Nanobody mutations against a DUF5405 domain-containing protein

The target was a DUF5405 domain-containing protein, with this sequence: MKIKIDDNYYITSDSYNPAILVKFGINKENGKVVELRRWYCGRKLSAAFDEYIKQTANNDDEIKTMQGYAALVDSAEKRIAKMLKEGTI

The starting nanobody, numbered sequentially along its chain, was: QVQLQESGGGLVQPGGSLRLSCAASGSTDDILTIGWYRQAPGKQREQVATISTGGSTYYADSVKGRFTISRDNAKNTVYLQMNSLKPEDTAVYYCNAEFLSDGSNTVESWGQGTQVTVSS

Folding the sequences together gives this model.
């Protein structure tokens, strides 16, 4: 699952890591999307949002965006929990 | 799903200027980059310029210094300002968006294209 947070970050997961924060940009040689850095944030999706806030904390204009991200985290956690209960993953 | 609509193409004399626009609609929150490709008759489609949502830019060597890509912060619109146009810039110009998907790869969406003709 991938959730774009802002112009420079998204959250993803893999089989072993449910919460991964990714910073993205473009490759200067071909203009394609490239991963610049990733953080493995542990077991909860909320930990990836916490890391995002830590990485971007010096910008007061992001408070409104943080409220939106809290709603996205809650929605994503409910979606994942439903999929596990139904045996889909 | 993202839909892209180009505008601003036309006929212009060598040395002239045009400004192309690409308006994105649909699921635009997932967009990572918007850019421009072009295809001349009998040639392969080539990348021209790309801008990321974070403001990073890419230009093909053939257009550096002549073309400028920019993004409207209030709209899901990207512009290509083309100055000092040459006959070899004649092509169909396509808007392209690269966006998130559930897979390991990004997904692309394409506009229908707008014709730019540079001729006396």
């Amino acid at each position: 699952m991938k959730i774009k947070i802002d112009d420079n970050y998204y959250i993803t997961s893999d089989s072993y890591n449910p919460a991964i924060l990714v910073k993205f940009g473009i490759n200067k040689e071909n203009g394609k999307v490239v991963e610049l850095r990733r953080w493995y944030c542990g077991r909860k999706l909320s930990a990836a949002f916490d890391e995002y806030i830590k990485q971007t904390a010096n910008n007061d204009d992001e408070i409104k965006t943080m409220q939106g991200y809290a709603a996205l985290v809650d929605s994503a956690e409910k979606r994942i929990a439903k999929m596990l209960k139904e045996g889909t993953i | 799903q993202v839909q892209l609509q180009e505008s601003g193409g036309g006929l212009v004399q060598p040395g002239g200027s045009l400004r192309l626009s690409c308006a994105a609609s649909g699921s635009t929150d997932d967009i990572l980059t918007i850019g421009w490709y072009r295809q001349a008759p009998g040639k392969q489609r080539e990348q021209v310029a790309t801008i990321s949502t974070g403001g990073s830019t890419y230009y093909a060597d053939s257009v550096k210094g002549r073309f400028t890509i920019s993004r409207d912060n209030a709209k899901n619109t990207v512009y290509l300002q083309m100055n000092s146009l040459k006959p070899e810039d004649t092509a169909v110009y396509y808007c392209n968006a690269e966006f998130l998907s559930d897979g390991s790869n990004t997904v692309e969406s394409w506009g229908q294209g707008t014709q730019v003709t540079v001729s006396s």

All structures and binding effects here were computed rather than measured, and they may be mistaken.

Round 1. We began with three nanobody mutations: serine 52 to tyrosine, glutamate 98 to tyrosine and leucine 100 to glutamine. The short version: much worse predicted binding. Ser52 in CDR2 had rested against the target's Ile26. In CDR3, Glu98 had hydrogen-bonded to the backbone of target Val33, and Leu100 had lain against target Lys2, Lys4 and Tyr10. The tyrosines may have crowded the interface, but no reliable pose emerged to show it. The start remained the working design.

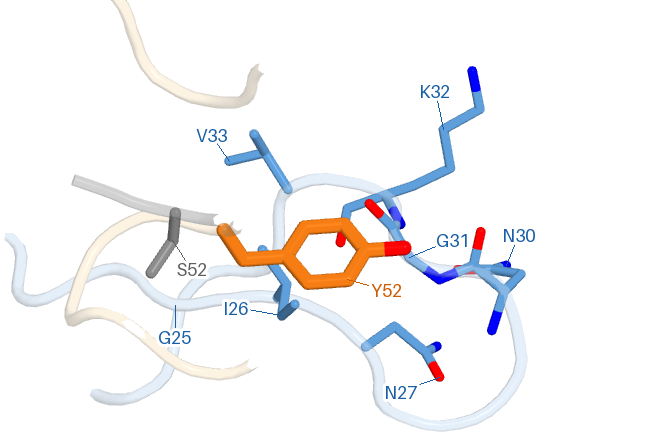
Serine 52 to tyrosine near target Ile26, overlaid on the earlier pose, with the old side chain gray, the new one orange and target residues blue. Throughout, dashed lines are the polar contacts of just the one model drawn; some don't hold up in repeat predictions, and the text doesn't count them.

Round 2. Next came isoleucine 31 to threonine, tyrosine 58 to glutamate and glutamate 98 to valine. This variant's predicted affinity decreased sharply, and its placement was uncertain. Tyr58 in CDR2 had covered the target loop from Lys28 to Gly31. Glutamate offered no broad ring and might have been repelled by target Glu29, while valine could not replace Glu98's side-chain hydrogen bond.

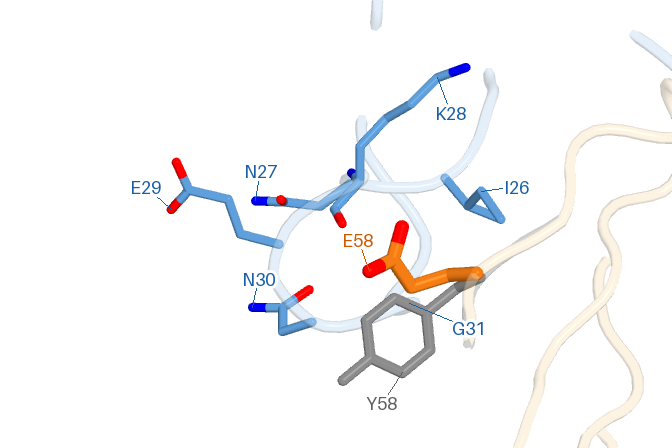
Tyrosine 58 to glutamate, overlaid on the earlier pose beside target Lys28 through Gly31.

Round 3. We changed leucine 32 to methionine, glutamate 98 to proline and threonine 106 to lysine. The modelled interaction suffered badly. Leu32 in CDR1 had nestled against target Lys4, Phe24 and Val33, a largely greasy patch, while Thr106 had only grazed Val33. Proline may have distorted CDR3, though without a dependable structure that remained a guess.

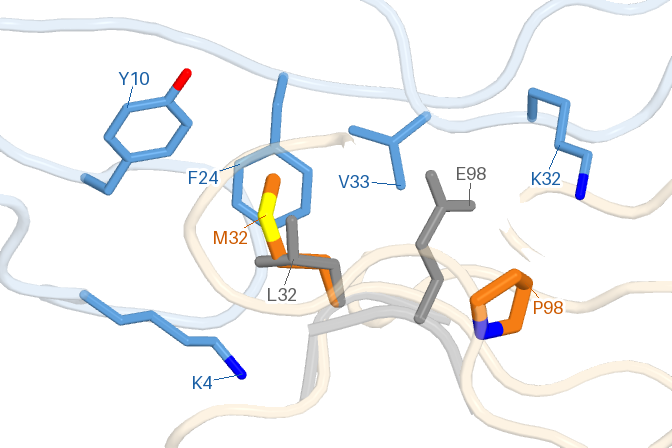
Leucine 32 to methionine and glutamate 98 to proline, overlaid on the earlier pose near target Phe24 and Val33.

Round 4. Here we tried isoleucine 31 to leucine, leucine 100 to asparagine and glutamate 108 to leucine. In short, binding was predicted to be much worse, with no clear pose. Glu108 in CDR3 had formed a salt bridge with target Lys32, which leucine could not do. Asparagine also offered less nonpolar surface to target Tyr10 and the carbon chains of Lys2 and Lys4.

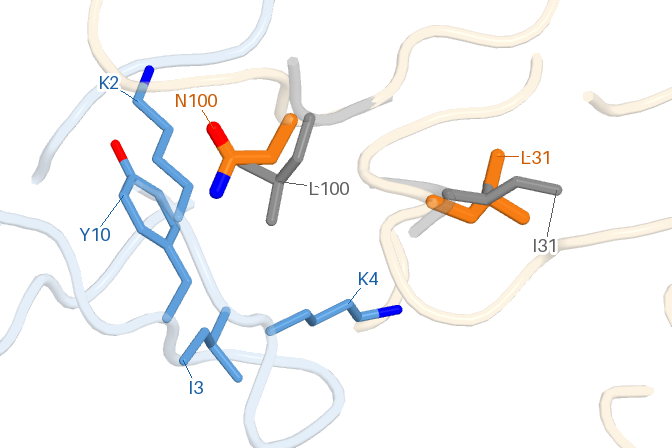
Leucine 100 to asparagine and isoleucine 31 to leucine, overlaid on the earlier pose near target Lys2, Lys4 and Tyr10.

Round 5. The mutations were tyrosine 58 to leucine, serine 101 to tyrosine and glycine 103 to aspartate. Computed affinity fell steeply, and the binding position was unresolved. Gly103's backbone had hydrogen-bonded to target Lys2, which Ser101 only brushed. Adding bulk there may have disturbed CDR3, and leucine may have covered less of the target's loop than Tyr58 had.

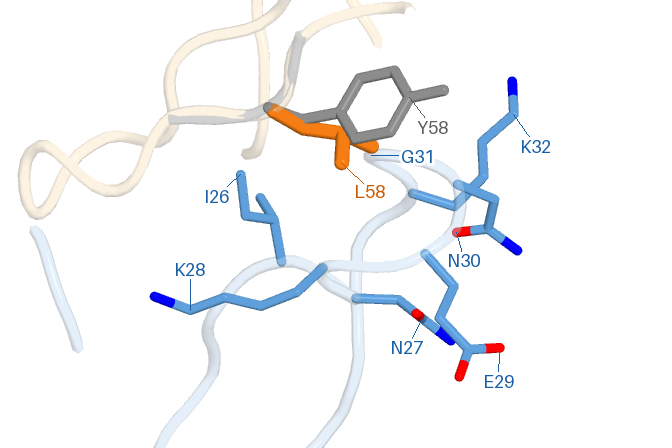
Tyrosine 58 to leucine, overlaid on the earlier pose beside target Lys28 through Gly31.

Round 6. We combined leucine 32 to methionine, tyrosine 58 to glutamine and serine 104 to leucine. The interaction was predicted to suffer heavily. Ser104 had made little contact with target Lys2, but the other two mutations put flexible chains at well-packed positions. That might explain the loss, although no trustworthy pose supported it.

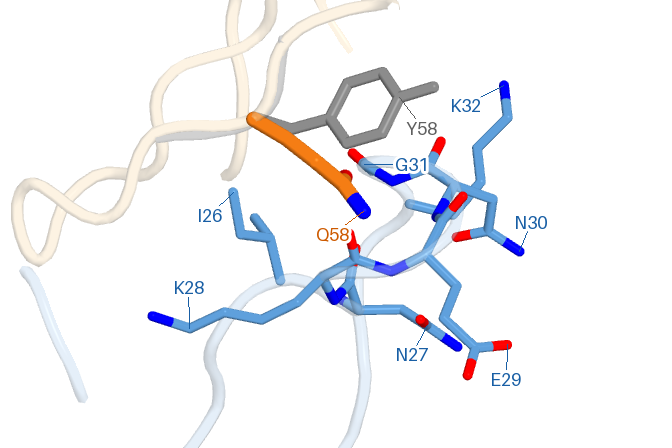
Tyrosine 58 to glutamine, overlaid on the earlier pose beside target Lys28 through Gly31.

Round 7. Then came aspartate 30 to asparagine, glutamate 98 to lysine and leucine 100 to isoleucine. The prediction was for far weaker binding, in an uncertain orientation. Asp30 had only skimmed target Lys4, and isoleucine kept position 100 hydrophobic. Still, the set removed two negative charges and added a positive one, plausibly a poor match for the target's Lys4 and Lys32.

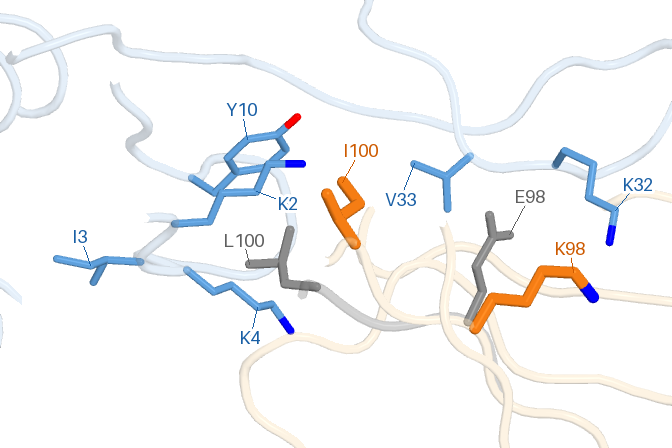
Leucine 100 to isoleucine and glutamate 98 to lysine, overlaid on the earlier pose near target Lys4, Lys32 and Val33.

Round 8. We tested aspartate 29 to glutamine, serine 52 to leucine and glutamate 98 to methionine. The variant's expected affinity decreased. Asp29 had bonded to target Lys4 through its backbone, which glutamine could in principle preserve. Extra bulk beside target Ile26 or the loss of Glu98's carboxylate seemed likelier causes, but the complex could not be placed reliably.

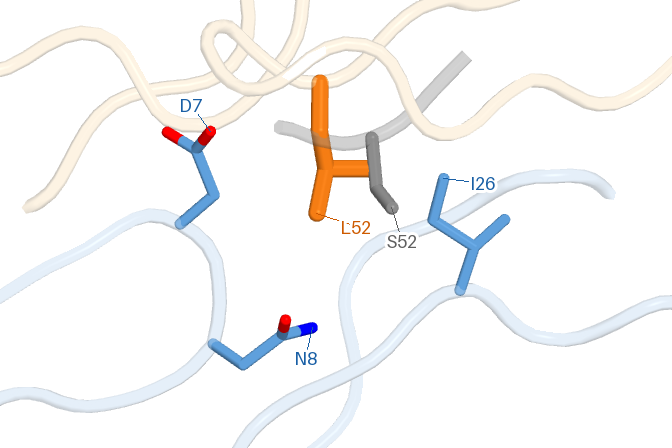
Serine 52 to leucine, with target Asp7, Asn8 and Ile26.

Round 9. This set was isoleucine 31 to leucine, leucine 32 to tyrosine and tyrosine 58 to phenylalanine. The modelled interaction suffered, and the pose was in doubt. Phenylalanine kept the ring facing the target's loop and lost only a hydroxyl. Tyrosine may have been too large for Leu32's place against target Phe24 and Val33, though nothing separated these effects.

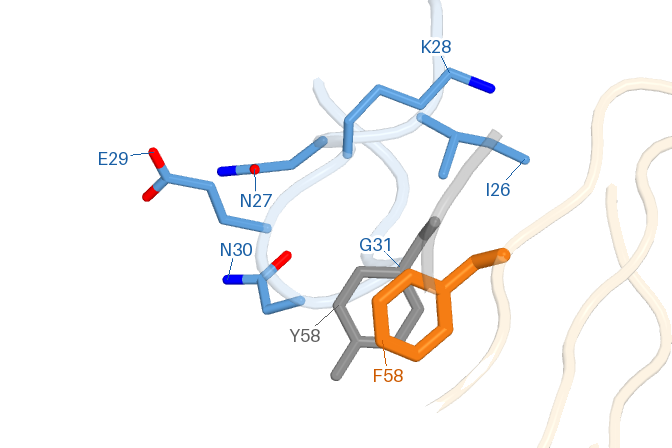
Tyrosine 58 to phenylalanine, beside target Lys28 through Gly31.

Round 10. We made isoleucine 31 to aspartate, threonine 50 to serine and leucine 100 to glutamine. Briefly, binding was expected to be much worse. Ile31's backbone had bonded to target Lys4, and Thr50 had lightly touched target Ile26 and Gly31. Replacing two hydrophobic side chains may have loosened the loops around Lys4, but no convincing pose was found.

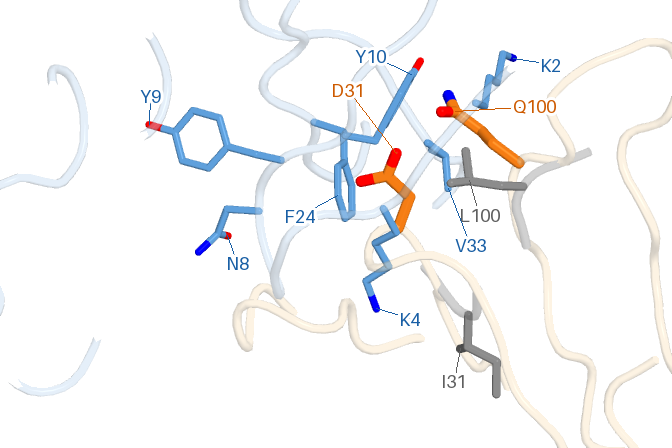
Leucine 100 to glutamine and isoleucine 31 to aspartate, overlaid on the earlier pose near target Lys2, Lys4 and Tyr10.

Round 11. Within CDR3, we changed glutamate 98 to isoleucine, leucine 100 to methionine and serine 101 to alanine. Predicted affinity went down, without a settled pose. Methionine kept a nonpolar chain for target Lys2, Lys4 and Tyr10, but isoleucine could not supply Glu98's bond to the target Val33 backbone. The start was still the working design.

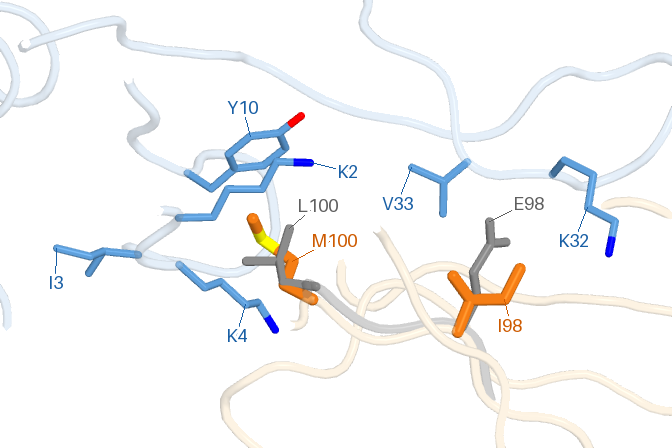
Leucine 100 to methionine and glutamate 98 to isoleucine, overlaid on the earlier pose near target Tyr10 and Val33.

Round 12. Next were threonine 33 to alanine, serine 101 to glutamate and aspartate 102 to glutamine. The computed interaction benefited greatly, and this became the working design. Asp102 had made no lasting contact, whereas Gln102 hydrogen-bonded to the target's Lys2 backbone and packed against its Met83 and Ile89. Ala33 in CDR1 touched target Ile26 and Val33 less than threonine had, and Glu101 only grazed Lys2.

Elsewhere, the nanobody's Asp30 gained a salt bridge with target Arg79, its framework Gln47 switched from the backbone of target Asn30 to that of Gly31, and Tyr58 left target Glu29. The smaller alanine may have let the surfaces settle together, but no single mutation could be credited.

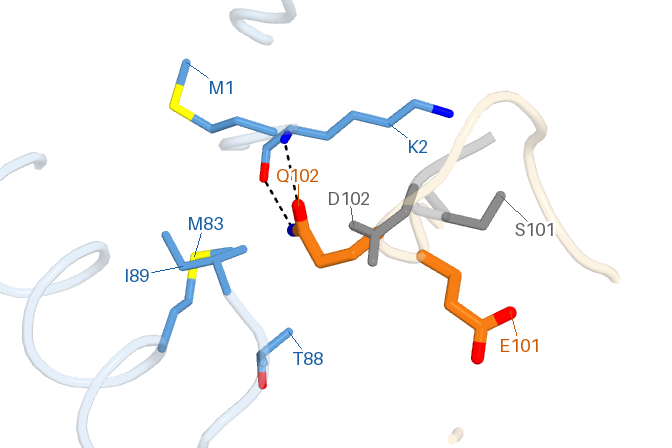
Aspartate 102 to glutamine and serine 101 to glutamate near target Lys2, Met83 and Ile89, with the old binder overlaid on the new pose.

Round 13. On that background we made leucine 100 to isoleucine, glutamine 102 back to aspartate and serine 104 to valine. The short version: better predicted binding, and a new working design. Ile100 kept target Lys2 and Lys4 but lost Tyr10. Asp102 gave up glutamine's hydrogen bond and close packing, so those were apparently dispensable. Val104 lost serine's backbone bond to Lys2, but Gly103 now paired with the Lys2 backbone and Thr106 also bonded to that residue. A better-seated CDR3 may have outweighed the losses.

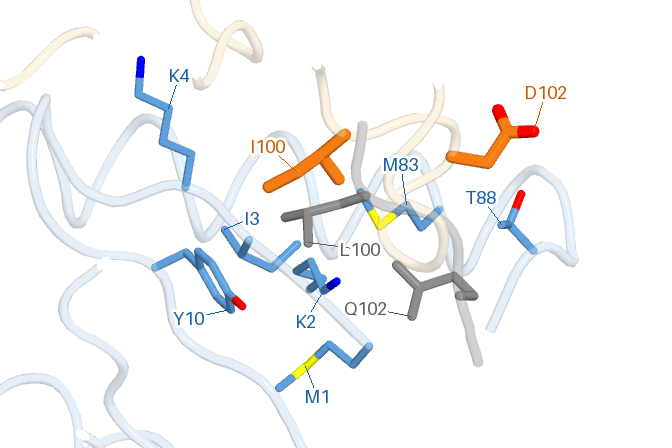
Leucine 100 to isoleucine and glutamine 102 to aspartate, with target Lys2, Lys4, Tyr10 and Met83.

Round 14. We tried aspartate 30 to serine, valine 104 to glycine and asparagine 105 to glutamine. Predicted affinity dropped sharply, and the nanobody shifted. Ser30 lost the salt bridge to target Arg79 and lay against Lys2. Gly104 drifted from target Lys2 and Ile89 toward Thr12 and Arg38, while position 105 stayed out of contact. CDR1 traded contacts with target Lys4 for Tyr10, and Gly54 lost its backbone bond to target Asp7. Losing a charged anchor while loosening CDR3 may have allowed the slide.

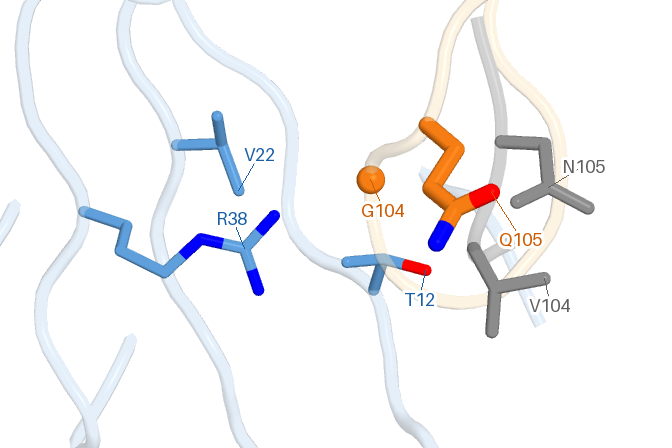
Valine 104 to glycine and asparagine 105 to glutamine near target Thr12 and Arg38, with the old binder overlaid on the new pose.

Round 15. The mutations were serine 52 to aspartate, tyrosine 58 to arginine and glycine 103 to aspartate. The interaction was expected to suffer severely, and no firm pose emerged. Asp52 put a charge where serine had met the target's hydrophobic Ile26, and Arg58 replaced a ring with a positive charge near target Lys28. Either could have hurt, as could a disturbance of Gly103's pairing with target Lys2.

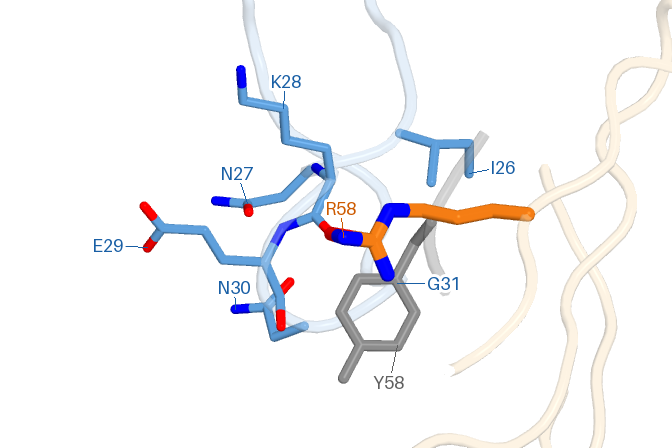
Tyrosine 58 to arginine, beside target Lys28, Asn30 and Gly31.

Round 16. We changed threonine 53 to isoleucine, glutamate 101 to aspartate and glycine 103 to serine. In short, there was little change in predicted binding, and the working design stood. Ile53 still packed against target Asp7 but lost threonine's bond to its backbone. Ser103 left target Lys2, which Asp101 only brushed. As the pose moved, Ile31 and Leu32 lost target Lys4, while Asp30 gained a salt bridge to target Lys2 and a hydrogen bond to Tyr10, perhaps compensating.

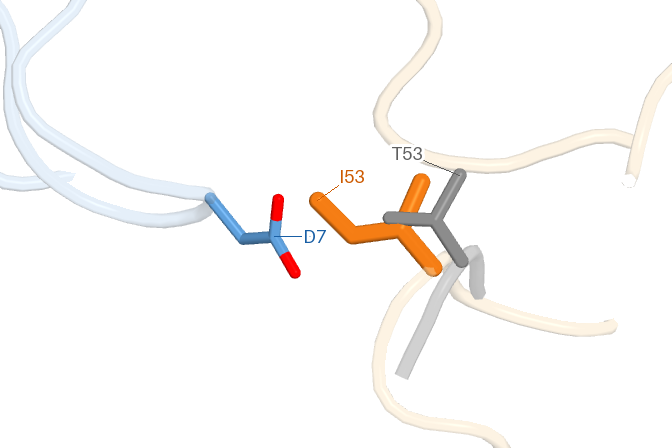
Threonine 53 to isoleucine at target Asp7, with the old binder overlaid on the new pose.

Round 17. We combined alanine 33 back to threonine, threonine 53 to isoleucine and glycine 103 to serine. The variant's modelled affinity decreased greatly, so we kept the working design. Thr33 regained its packing against target Ile26 and Val33, but the pose shifted. Ile53 and Gly54 lost their bonds to target Asp7, Ser103 left target Lys2, and Leu32 and Ser56 came away from target Lys4 and Ile26, respectively. Two of these mutations also appeared in round 16, which hinted that alanine suited position 33 better, though position 101 differed too.

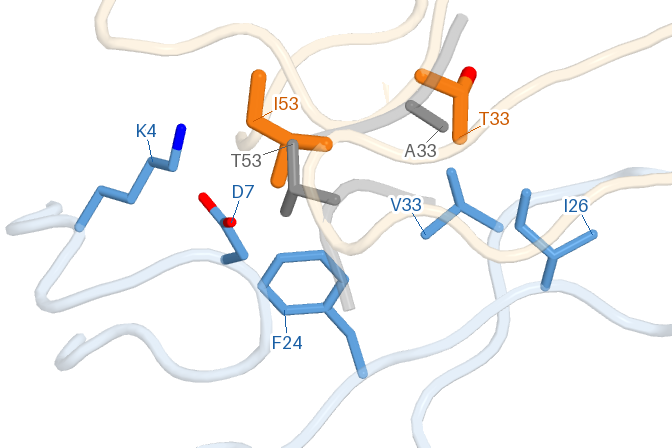
Threonine 53 to isoleucine and alanine 33 to threonine, with target Lys4, Asp7, Ile26 and Val33.

The best design came from round 13 and carried threonine 33 to alanine, leucine 100 to isoleucine, serine 101 to glutamate and serine 104 to valine. It was predicted to bind far better than the start, with moderate confidence in its interface. Its sequence was: QVQLQESGGGLVQPGGSLRLSCAASGSTDDILAIGWYRQAPGKQREQVATISTGGSTYYADSVKGRFTISRDNAKNTVYLQMNSLKPEDTAVYYCNAEFIEDGVNTVESWGQGTQVTVSS

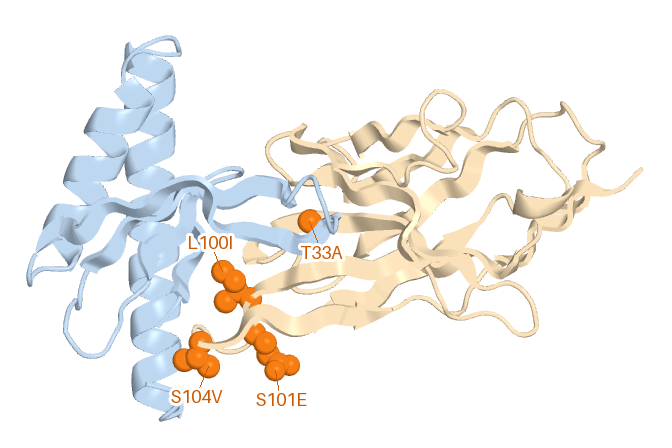
The final complex, with the target pale blue, the nanobody pale orange and the side chains that differ from the start as orange spheres.

So what did this target want? The predictions favored acidic nanobody residues facing its positive charges, Asp30 at Arg79 and Glu108 at Lys32, along with Glu98 bonding to its Val33 backbone. They favored medium-sized hydrophobic side chains at positions 32 and 100, against target Phe24, Val33, Lys2 and Lys4, and tyrosine at 58 over the target's loop. Small residues seemed to suit positions 33 and 52 beside target Ile26. The nanobody's Thr53, Gly54 and Arg71 held target Asp7, while backbone bonds from positions 29, 31 and 103 secured target Lys4 and Lys2.

The predictions argued against replacing Glu98, Tyr58 or Leu32, adding bulk or charge at 52, and putting polar residues at 100 or aspartate at 103. Every mutation was tested alongside others, so these preferences remained inferences.